A minibinder against formylmethanofuran dehydrogenase

The binder covered a largely helical surface of formylmethanofuran dehydrogenase from Chloroflexota, where residues near the start of the target chain lay beside a stretch from much further along. This surface mixed leucines and a phenylalanine with several glutamines. The binder, 63 residues long, met it mainly with its first and third helices.

Target sequence, possibly one domain of the protein: MSILQSLLEESAAHHNHLCPRQVLGVRMGLLAGNLLGMKLPQTKKLMYTFVESDGCGMGGISTATGCKERRRTLRVLDFGKLAATFVELANGRSLRIYPHPQAREKAIAALPNVRGRWQRQLQAYQFLSDEDLFVVQPVRLTVSMKKIISRPKLRVNCNSCGEEIGNEREIIQNGYTLCRSCAGESYYQIELDPAFTETHESILVPKTNGSMNHVYSNHHHYQQV

Starting binder: MSRTTELGRELVEKLSAVADGEKNRPEKFRKVAEEYRAKAENEKDREVVETLLGFWRSYYIKL

The predicted pose of the binder on its target:
Amino acid sequence: MSILQSLLEESAAHHNHLCPRQVLGVRMGLLAGNLLGMKLPQTKKLMYTFVESDGCGMGGISTATGCKERRRTLRVLDFGKLAATFVELANGRSLRIYPHPQAREKAIAALPNVRGRWQRQLQAYQFLSDEDLFVVQPVRLTVSMKKIISRPKLRVNCNSCGEEIGNEREIIQNGYTLCRSCAGESYYQIELDPAFTETHESILVPKTNGSMNHVYSNHHHYQQV
Amino acid sequence: MSRTTELGRELVEKLSAVADGEKNRPEKFRKVAEEYRAKAENEKDREVVETLLGFWRSYYIKL
């Protein structure tokens, strides 16, 4: 049994299936270990990983490297890309790895007699070379690893909204300490329209973790989770 | 295409033919496994061969 096959089985068990993005994620992690001279997976906090999207690709990377959010060795940055930056913590050497722009086309072309583009990717990603599948970029971080891995964990409050900010997510703007929302990166606005802010009923929920689709509107607007 | 990549492509095609067949799938799988293990000349070849054999055994050659 190969190390790749073992890691693919482990990744698939966590997601109850194996998909092409998991294969890429596992292989990206293994490639990073080889290039940095690290034996992976590891649990001794020798590597830190920034992942640019969540999902099964991140699951594959986490499986191959042993880097995990729970262990403070992995951070998800929501850029919507299957890409990751692998940091050797001893010296700060950092490699960003992402799928070659033609990796999908190469995988599909490699297996012309296999039915289905998904199956071609799933299988070809297991045997195509690293050079066919990936681009490696030596990079320099714009964030402080010392702050990210420091102990005890630092907390600050947003000068605008007062909410507590952890994990070095604060933004310094004109001498003020701000959360991302107050610094102009909000994904929401406070709802002020009375049609959407008035609530006359409790939300019905299932016992211990279920839910009823009983909505916040008192006029039968919506009731789905 | 490297020799390792071509070996992997050939192996997938051979395993596909085993899975599409109706008779003697375990015997045919074992023969394909022996053939491709013998063709592996280095660690990269062995990794590809064992990975694909493990994958196909897990997902496709159970019947």

All structures and binding effects described here were computed, not measured in a laboratory. Each mutant was built from the baseline, the best design up to that point, and compared with it.

The first mutant had arginine in place of Glu47, a third-helix residue that rested against the target's Leu4. This binder was predicted to bind less avidly than the baseline, and was set aside. The arginine left Leu4 and only grazed the target's Ser2, so the lost packing or the reversed charge may have been responsible.

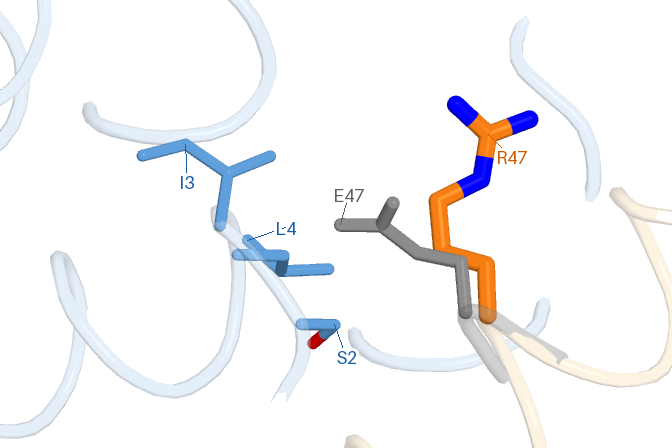
Arginine in place of Glu47 near target Ser2, Ile3 and Leu4, with the old side chain gray, the new one orange and target residues blue. The close-ups each come from a single predicted structure, whose polar contacts are dashed; the discussion ignores those that don't recur across predictions.

Next came alanine in place of the binder's Thr51, which hydrogen-bonded to the target's Ser2 and lay against Leu4, Gln5 and Gln126. The modelled interface was less stable, and threonine stayed. Alanine still reached Leu4 and Gln5, but it has no hydroxyl for Ser2 and fell short of Gln126. A new hydrogen bond from the binder's Thr5 to the target backbone apparently did not compensate.

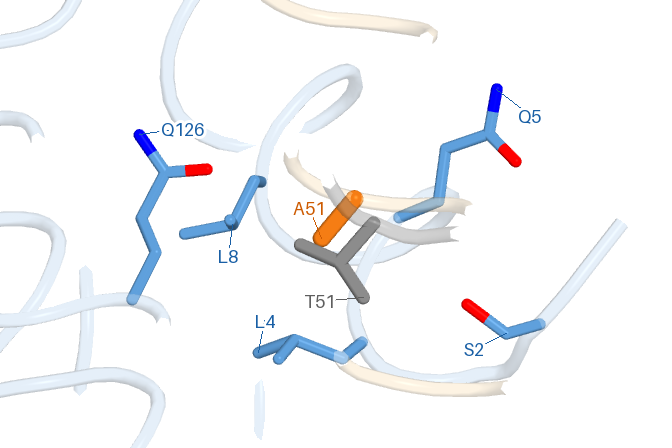
Alanine in place of Thr51, with target Ser2, Leu4, Gln5 and Gln126.

Another mutant had phenylalanine in place of Trp56, a third-helix residue that both leaned on and hydrogen-bonded to the target's Gln123. This yielded a binder expected to grip more firmly, and it became the baseline. Phenylalanine kept the packing on Gln123 without the hydrogen bond. The smaller ring may have fitted more comfortably, though the contacts alone did not explain the gain.

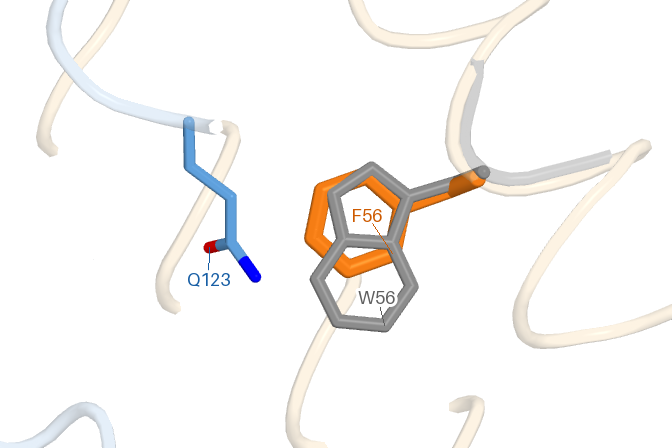
Phenylalanine in place of Trp56, beside target Gln123.

Serine in place of the binder's Thr5 was then combined with lysine in place of Ser58. The threonine, on the first helix, had rested on the target's Phe127, while Ser58 had only brushed Glu9. In the prediction, this variant seemed to bind more strongly, and both substitutions were carried forward. Ser5 hydrogen-bonded to the backbone of target Phe127 and to Ser129, and both it and the binder's Met1 now lay against Leu128. Lys58 still hardly reached Glu9. The new hydrogen bonds offered a plausible explanation, but neither substitution was tested alone.

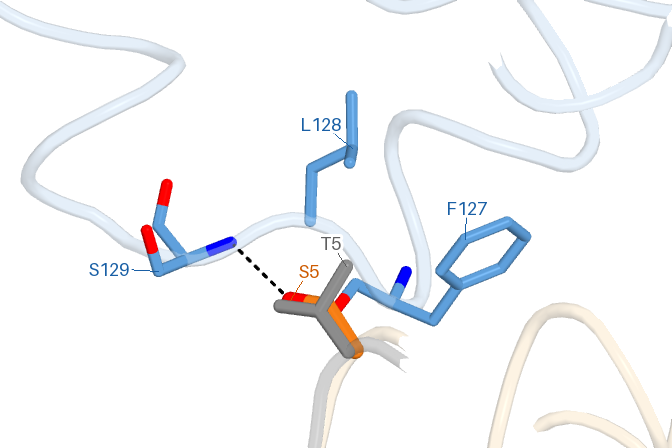
Serine in place of Thr5, with target Phe127, Leu128 and Ser129.

The following mutant paired valine in place of Arg9 with aspartate in place of Glu50. The binder's Arg9 had lain across the target's Ala110 and Phe127, and Glu50 had skimmed Ser2 and Gln5. The mutant was expected to bind about as avidly as the baseline, which was retained. Valine met target Leu111 and Phe127, Asp50 stayed peripheral, and the binder's Met1 lost Leu128. Position 9 perhaps needed only some hydrocarbon against Phe127, which arginine's long stem also supplies.

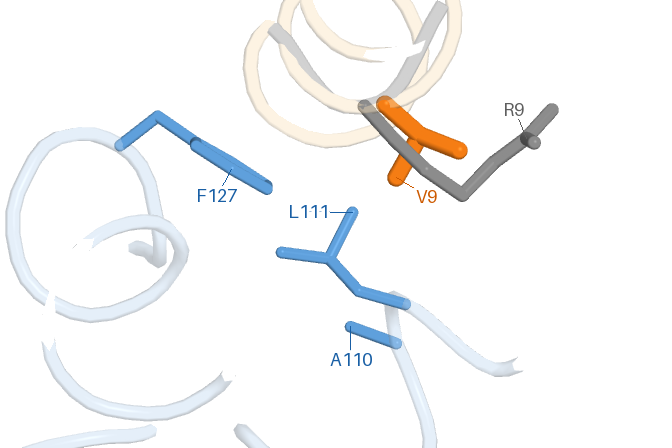
Valine in place of Arg9, with target Ala110, Leu111 and Phe127.

Threonine was then tried in place of Tyr60, which sat late in the third helix, touching and hydrogen-bonding to the target's Gln119. The computed interface was about as stable as before, so the baseline stood. Threonine made no lasting contact with the target, suggesting that the tyrosine had contributed little. An exposed hydrogen bond often gains little over one made with water.

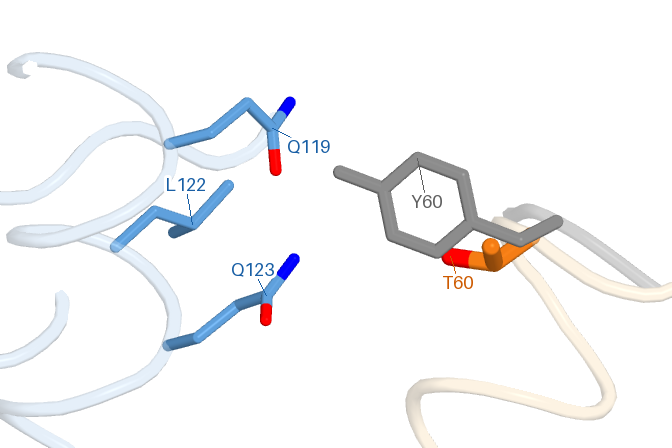
Threonine in place of Tyr60, with target Gln119, Leu122 and Gln123.

The next substitution was aspartate in place of the binder's Phe55, whose ring nestled among the target's Leu18, Leu122, Gln123 and Gln126. It gave a binder predicted to grip far less firmly, and was discarded. Aspartate touched and hydrogen-bonded to Gln126 but lost the others. Replacing a nonpolar ring with a charge beside two leucines probably sacrificed hydrophobic burial and left the carboxylate poorly solvated.

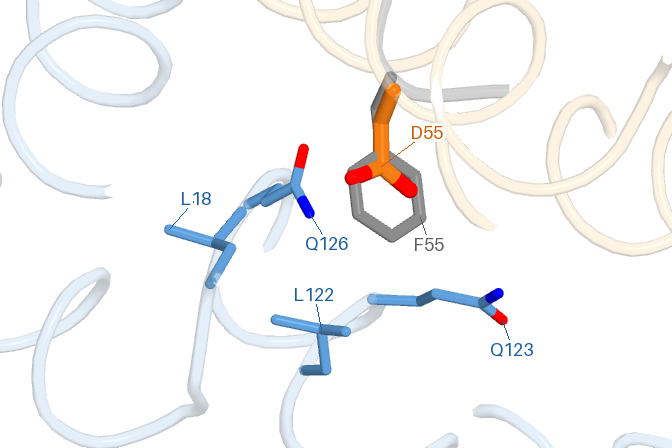
Aspartate in place of Phe55, with target Leu18, Leu122, Gln123 and Gln126.

One mutant combined phenylalanine in place of Leu52, tyrosine in place of Phe55 and leucine in place of Phe56. Leu52 had sat against the target's Gln126 and Phe127, Phe55 in the hollow by Leu18 and Leu122, and Phe56 on Gln123. Predicted binding appeared much weaker, and the baseline remained. The binder could not be placed on the target with confidence, so there were no reliable contacts to read. Crowding in the middle of the interface was one possibility, but no single substitution could be blamed.

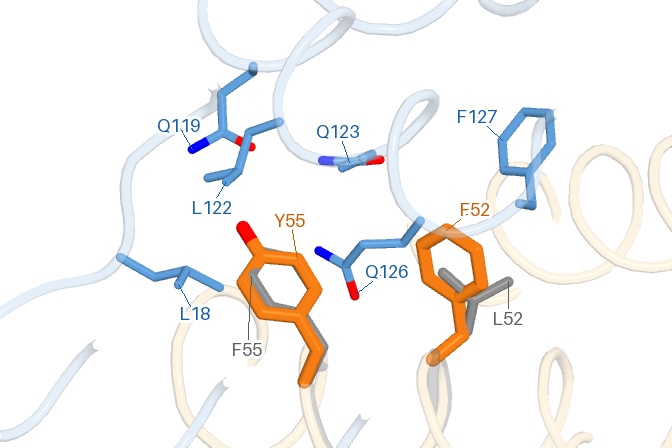
Tyrosine in place of Phe55 and phenylalanine in place of Leu52, with target Leu18, Leu122, Gln126 and Phe127.

Isoleucine in place of Phe55 again replaced the ring that lay by the target's Leu18 and Leu122. This binder was predicted to bind about as avidly as the baseline, so phenylalanine stayed. Isoleucine met target Leu8, Leu18 and Gln126. Elsewhere, the binder's Lys58 formed a salt bridge with Glu9 and Val12 reached Gln123, while Thr51 lost Gln126 and Tyr59 lost Leu18. The hollow apparently accepted a nonpolar side chain without an aromatic ring.

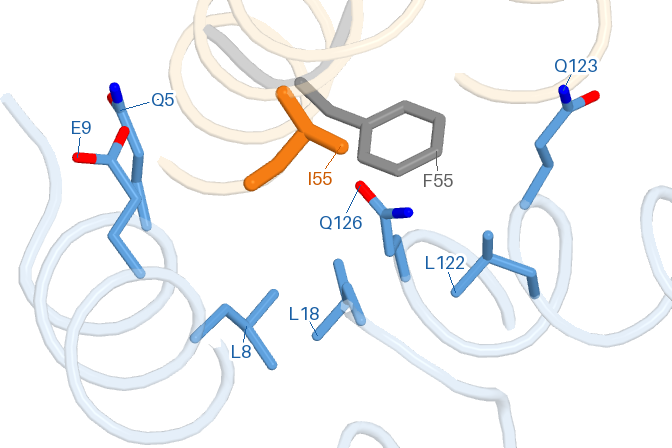
Isoleucine in place of Phe55, with target Leu8, Leu18, Leu122 and Gln126.

Asparagine in place of Ser16 then came together with leucine in place of both Tyr60 and Ile61. The binder's Ser16 had grazed the target's Val114 and Gln123, Tyr60 had bonded to Gln119, and Ile61 had no regular partner. The modelled interface was more stable, and this mutant became the baseline. Asn16 hydrogen-bonded to target Gln123, whereas Leu60 made only glancing contact and Leu61 nothing steady. The binder also gained the contact of Val12 with Gln123 and the salt bridge of Lys58 with Glu9, while Ser5 left Leu128 and Tyr59 left Leu18. Amides pair well with each other, so Asn16 may have helped, but its share could not be separated.

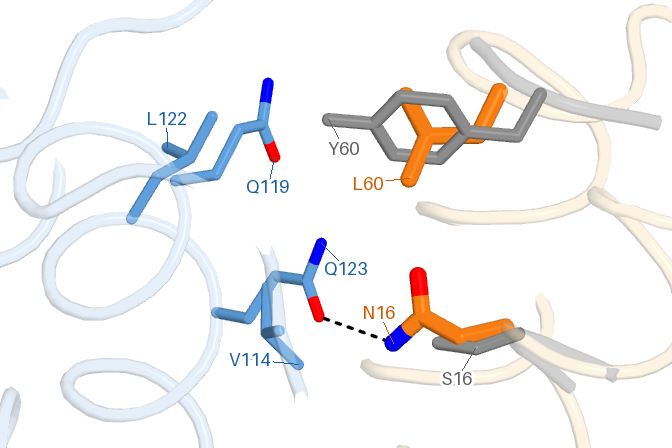
Leucine in place of Tyr60 and asparagine in place of Ser16, with target Val114, Gln119 and Gln123.

The next mutant carried histidine in place of Ser2, threonine in place of Glu50 and tryptophan in place of Thr51. The binder's Ser2 had brushed the target's Ser129 and Glu50 had been similarly marginal, while Thr51 had bonded to the target's Ser2 and rested on Leu4, Gln5 and Gln126. The resulting binder was expected to grip much less firmly, and was dropped. Trp51 touched Leu4 and hydrogen-bonded to Gln126 but lost Ser2 and Gln5, while His2 and Thr50 made little or no contact. The binder's Met1, Leu52 and Lys58 also lost packing, to Leu128, Phe127 and Glu9 respectively. The bulky indole may have wedged the surfaces apart, although it was not tested alone.

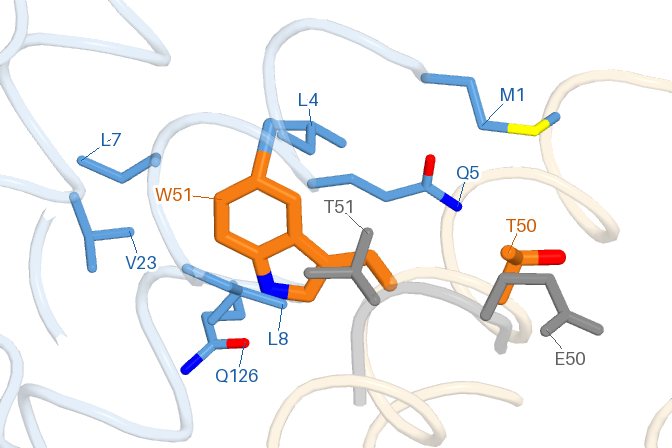
Tryptophan in place of Thr51 and threonine in place of Glu50, with target Leu4, Gln5 and Gln126.

Glutamine in place of Met1 was then joined by phenylalanine in place of both Thr51 and Leu52. The binder's Met1 had touched the target's Leu128, Thr51 had spanned Ser2, Leu4, Gln5 and Gln126, and Leu52 had met Gln126 and Phe127. This variant seemed, by computation, to bind far less strongly, and was not kept. No trustworthy arrangement of the complex emerged. Adjacent rings may have overfilled the space, though the contribution of each substitution was unknown.

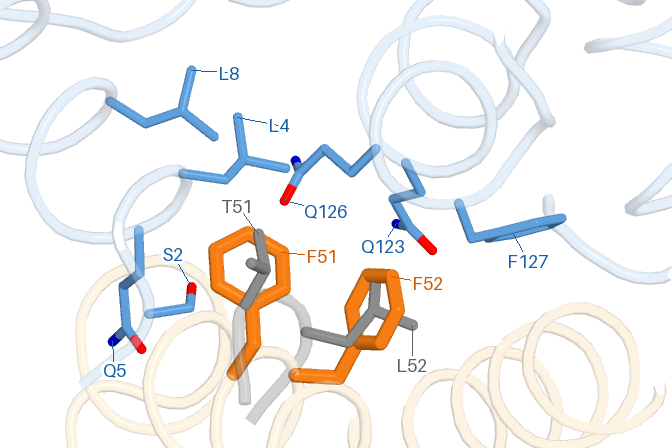
Phenylalanine in place of both Thr51 and Leu52, with target Leu4, Gln5, Gln126 and Phe127.

Tryptophan was tried in place of Phe55, which now contacted the target's Leu18, Leu122 and Gln126. The binder was predicted to bind less avidly, leaving the baseline unchanged. Tryptophan retained only Gln126, and the binder's Lys58 no longer lay against Glu9. The larger ring probably fitted the hollow less well than phenylalanine or isoleucine.

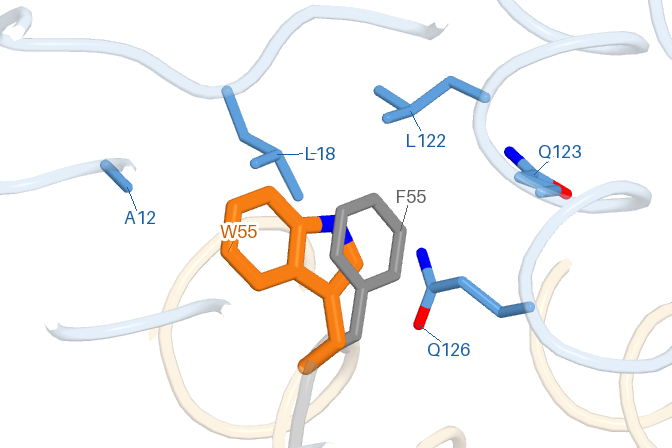
Tryptophan in place of Phe55, with target Leu18, Leu122 and Gln126.

Another mutant had glutamate in place of Gly54 and leucine in place of Phe56. The glycine had scarcely touched the target's Gln5 and Glu9, and the phenylalanine had rested on Gln123. The computed interface was less stable, and neither substitution was kept. Leu56 still met Gln123. Glu54 lay against Gln5 but brought its negative charge close to Glu9, with which the binder's Lys58 lost packing. Repulsion was a reasonable suspect, though losing the ring at position 56 could also have mattered.

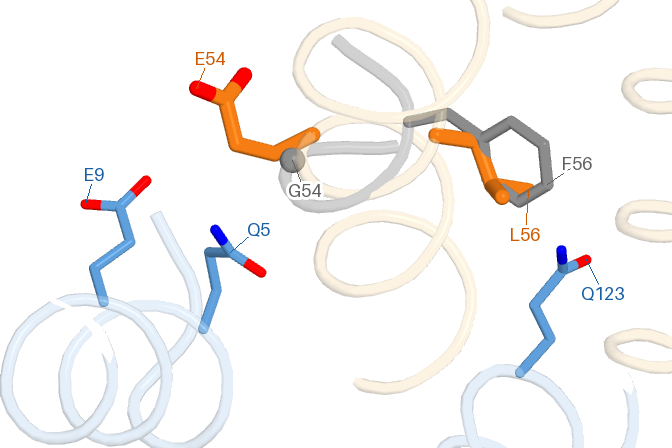
Glutamate in place of Gly54 and leucine in place of Phe56, with target Gln5, Glu9 and Gln123.

Phenylalanine in place of Leu52 was next combined with leucine in place of Phe55 and histidine in place of Tyr59. Leu52 had contacted the target's Gln126 and Phe127, Phe55 had occupied the leucine-lined hollow, and Tyr59 had skimmed Glu9 and Ala12. This produced a binder with a far weaker predicted grip, and the baseline held. The complex could not be modelled with confidence. Every mutant carrying Phe52 had ended this way, hinting that the position had little spare room, although that substitution never appeared alone.

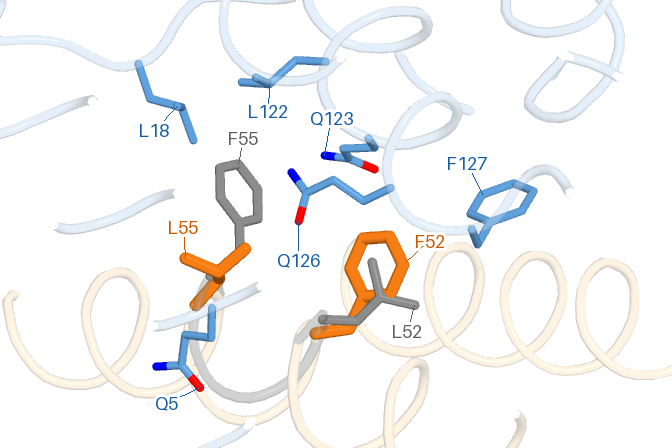
Phenylalanine in place of Leu52 and leucine in place of Phe55, with target Leu18, Leu122, Gln126 and Phe127.

Isoleucine in place of Met1 was paired with tryptophan in place of Phe55. The methionine had rested on the target's Leu128, and the phenylalanine on Leu18, Leu122 and Gln126. The variant appeared in the model to bind much less strongly than the baseline, and was set aside. Ile1 made no steady contact and Lys58 lost its packing on target Glu9, yet Trp55 this time reached Leu18, Leu122, Gln123 and Gln126. Touching those residues evidently did not guarantee a good fit. The drop exceeded that with tryptophan alone, which suggested a cost for replacing Met1, but the contacts did not fully explain it.

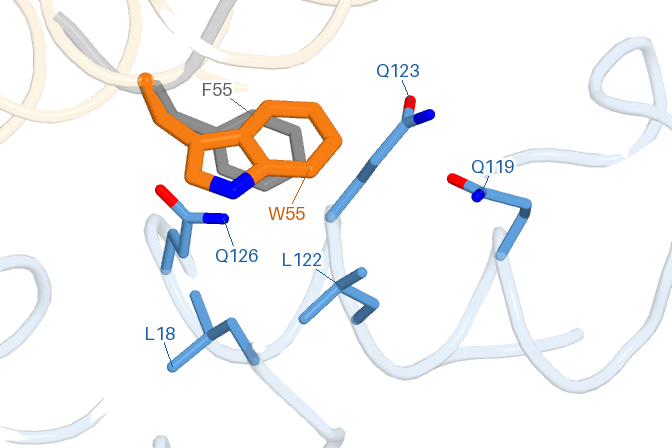
Tryptophan in place of Phe55, with target Leu18, Leu122, Gln123 and Gln126.

Lysine was tried in place of the binder's Glu50, which only skimmed the target's Ser2 and Gln5. This binder was expected to bind about as avidly as the baseline, so glutamate remained. Lys50 and the binder's Glu47 both touched target Ser2, while Leu52 lost Gln126. Lying at the rim, position 50 apparently tolerated either charge.

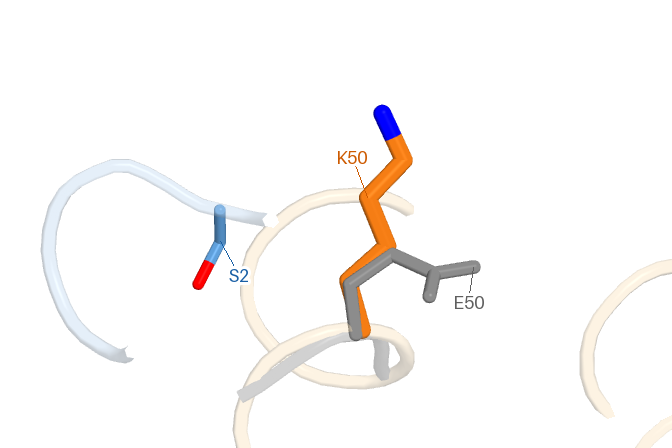
Lysine in place of Glu50, beside target Ser2.

The best design overall was therefore the baseline carrying Ser5, Asn16, Phe56, Lys58, Leu60 and Leu61. It was predicted to bind far better than the starting design, and its interface was modelled with confidence.

Final binder: MSRTSELGRELVEKLNAVADGEKNRPEKFRKVAEEYRAKAENEKDREVVETLLGFFRKYLLKL

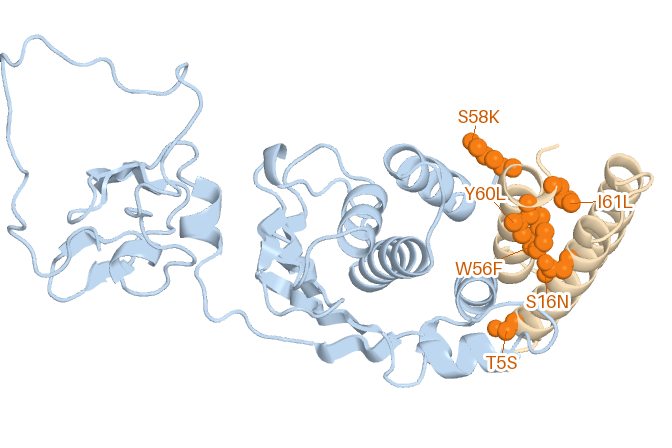
The whole final complex, with the target pale blue, the binder pale orange and the side chains that differ from the start as orange spheres.

The predictions favored a closely fitted nonpolar center on the binder. Position 55 suited phenylalanine or isoleucine against the target's Leu18 and its neighbors, and position 56 suited phenylalanine against Gln123. The binder's Arg9, Val12, Val48 and Leu52 surrounded the target's Phe127, while Thr51 offered a compact side chain with a hydroxyl for Ser2, and Glu47 met Leu4. The favored design also had Met1 on target Leu128, Ser5 bonding to the Phe127 backbone and Ser129, Asn16 bonding to Gln123, and Lys58 paired with Glu9, although their separate worth was not established. Binder positions 50 and 60 appeared tolerant. The predictions argued against aspartate or tryptophan at 55, alanine at 51 and arginine at 47, and, less certainly, against aromatic rings at 51 or 52 and a negative charge at 54 beside the target's Glu9.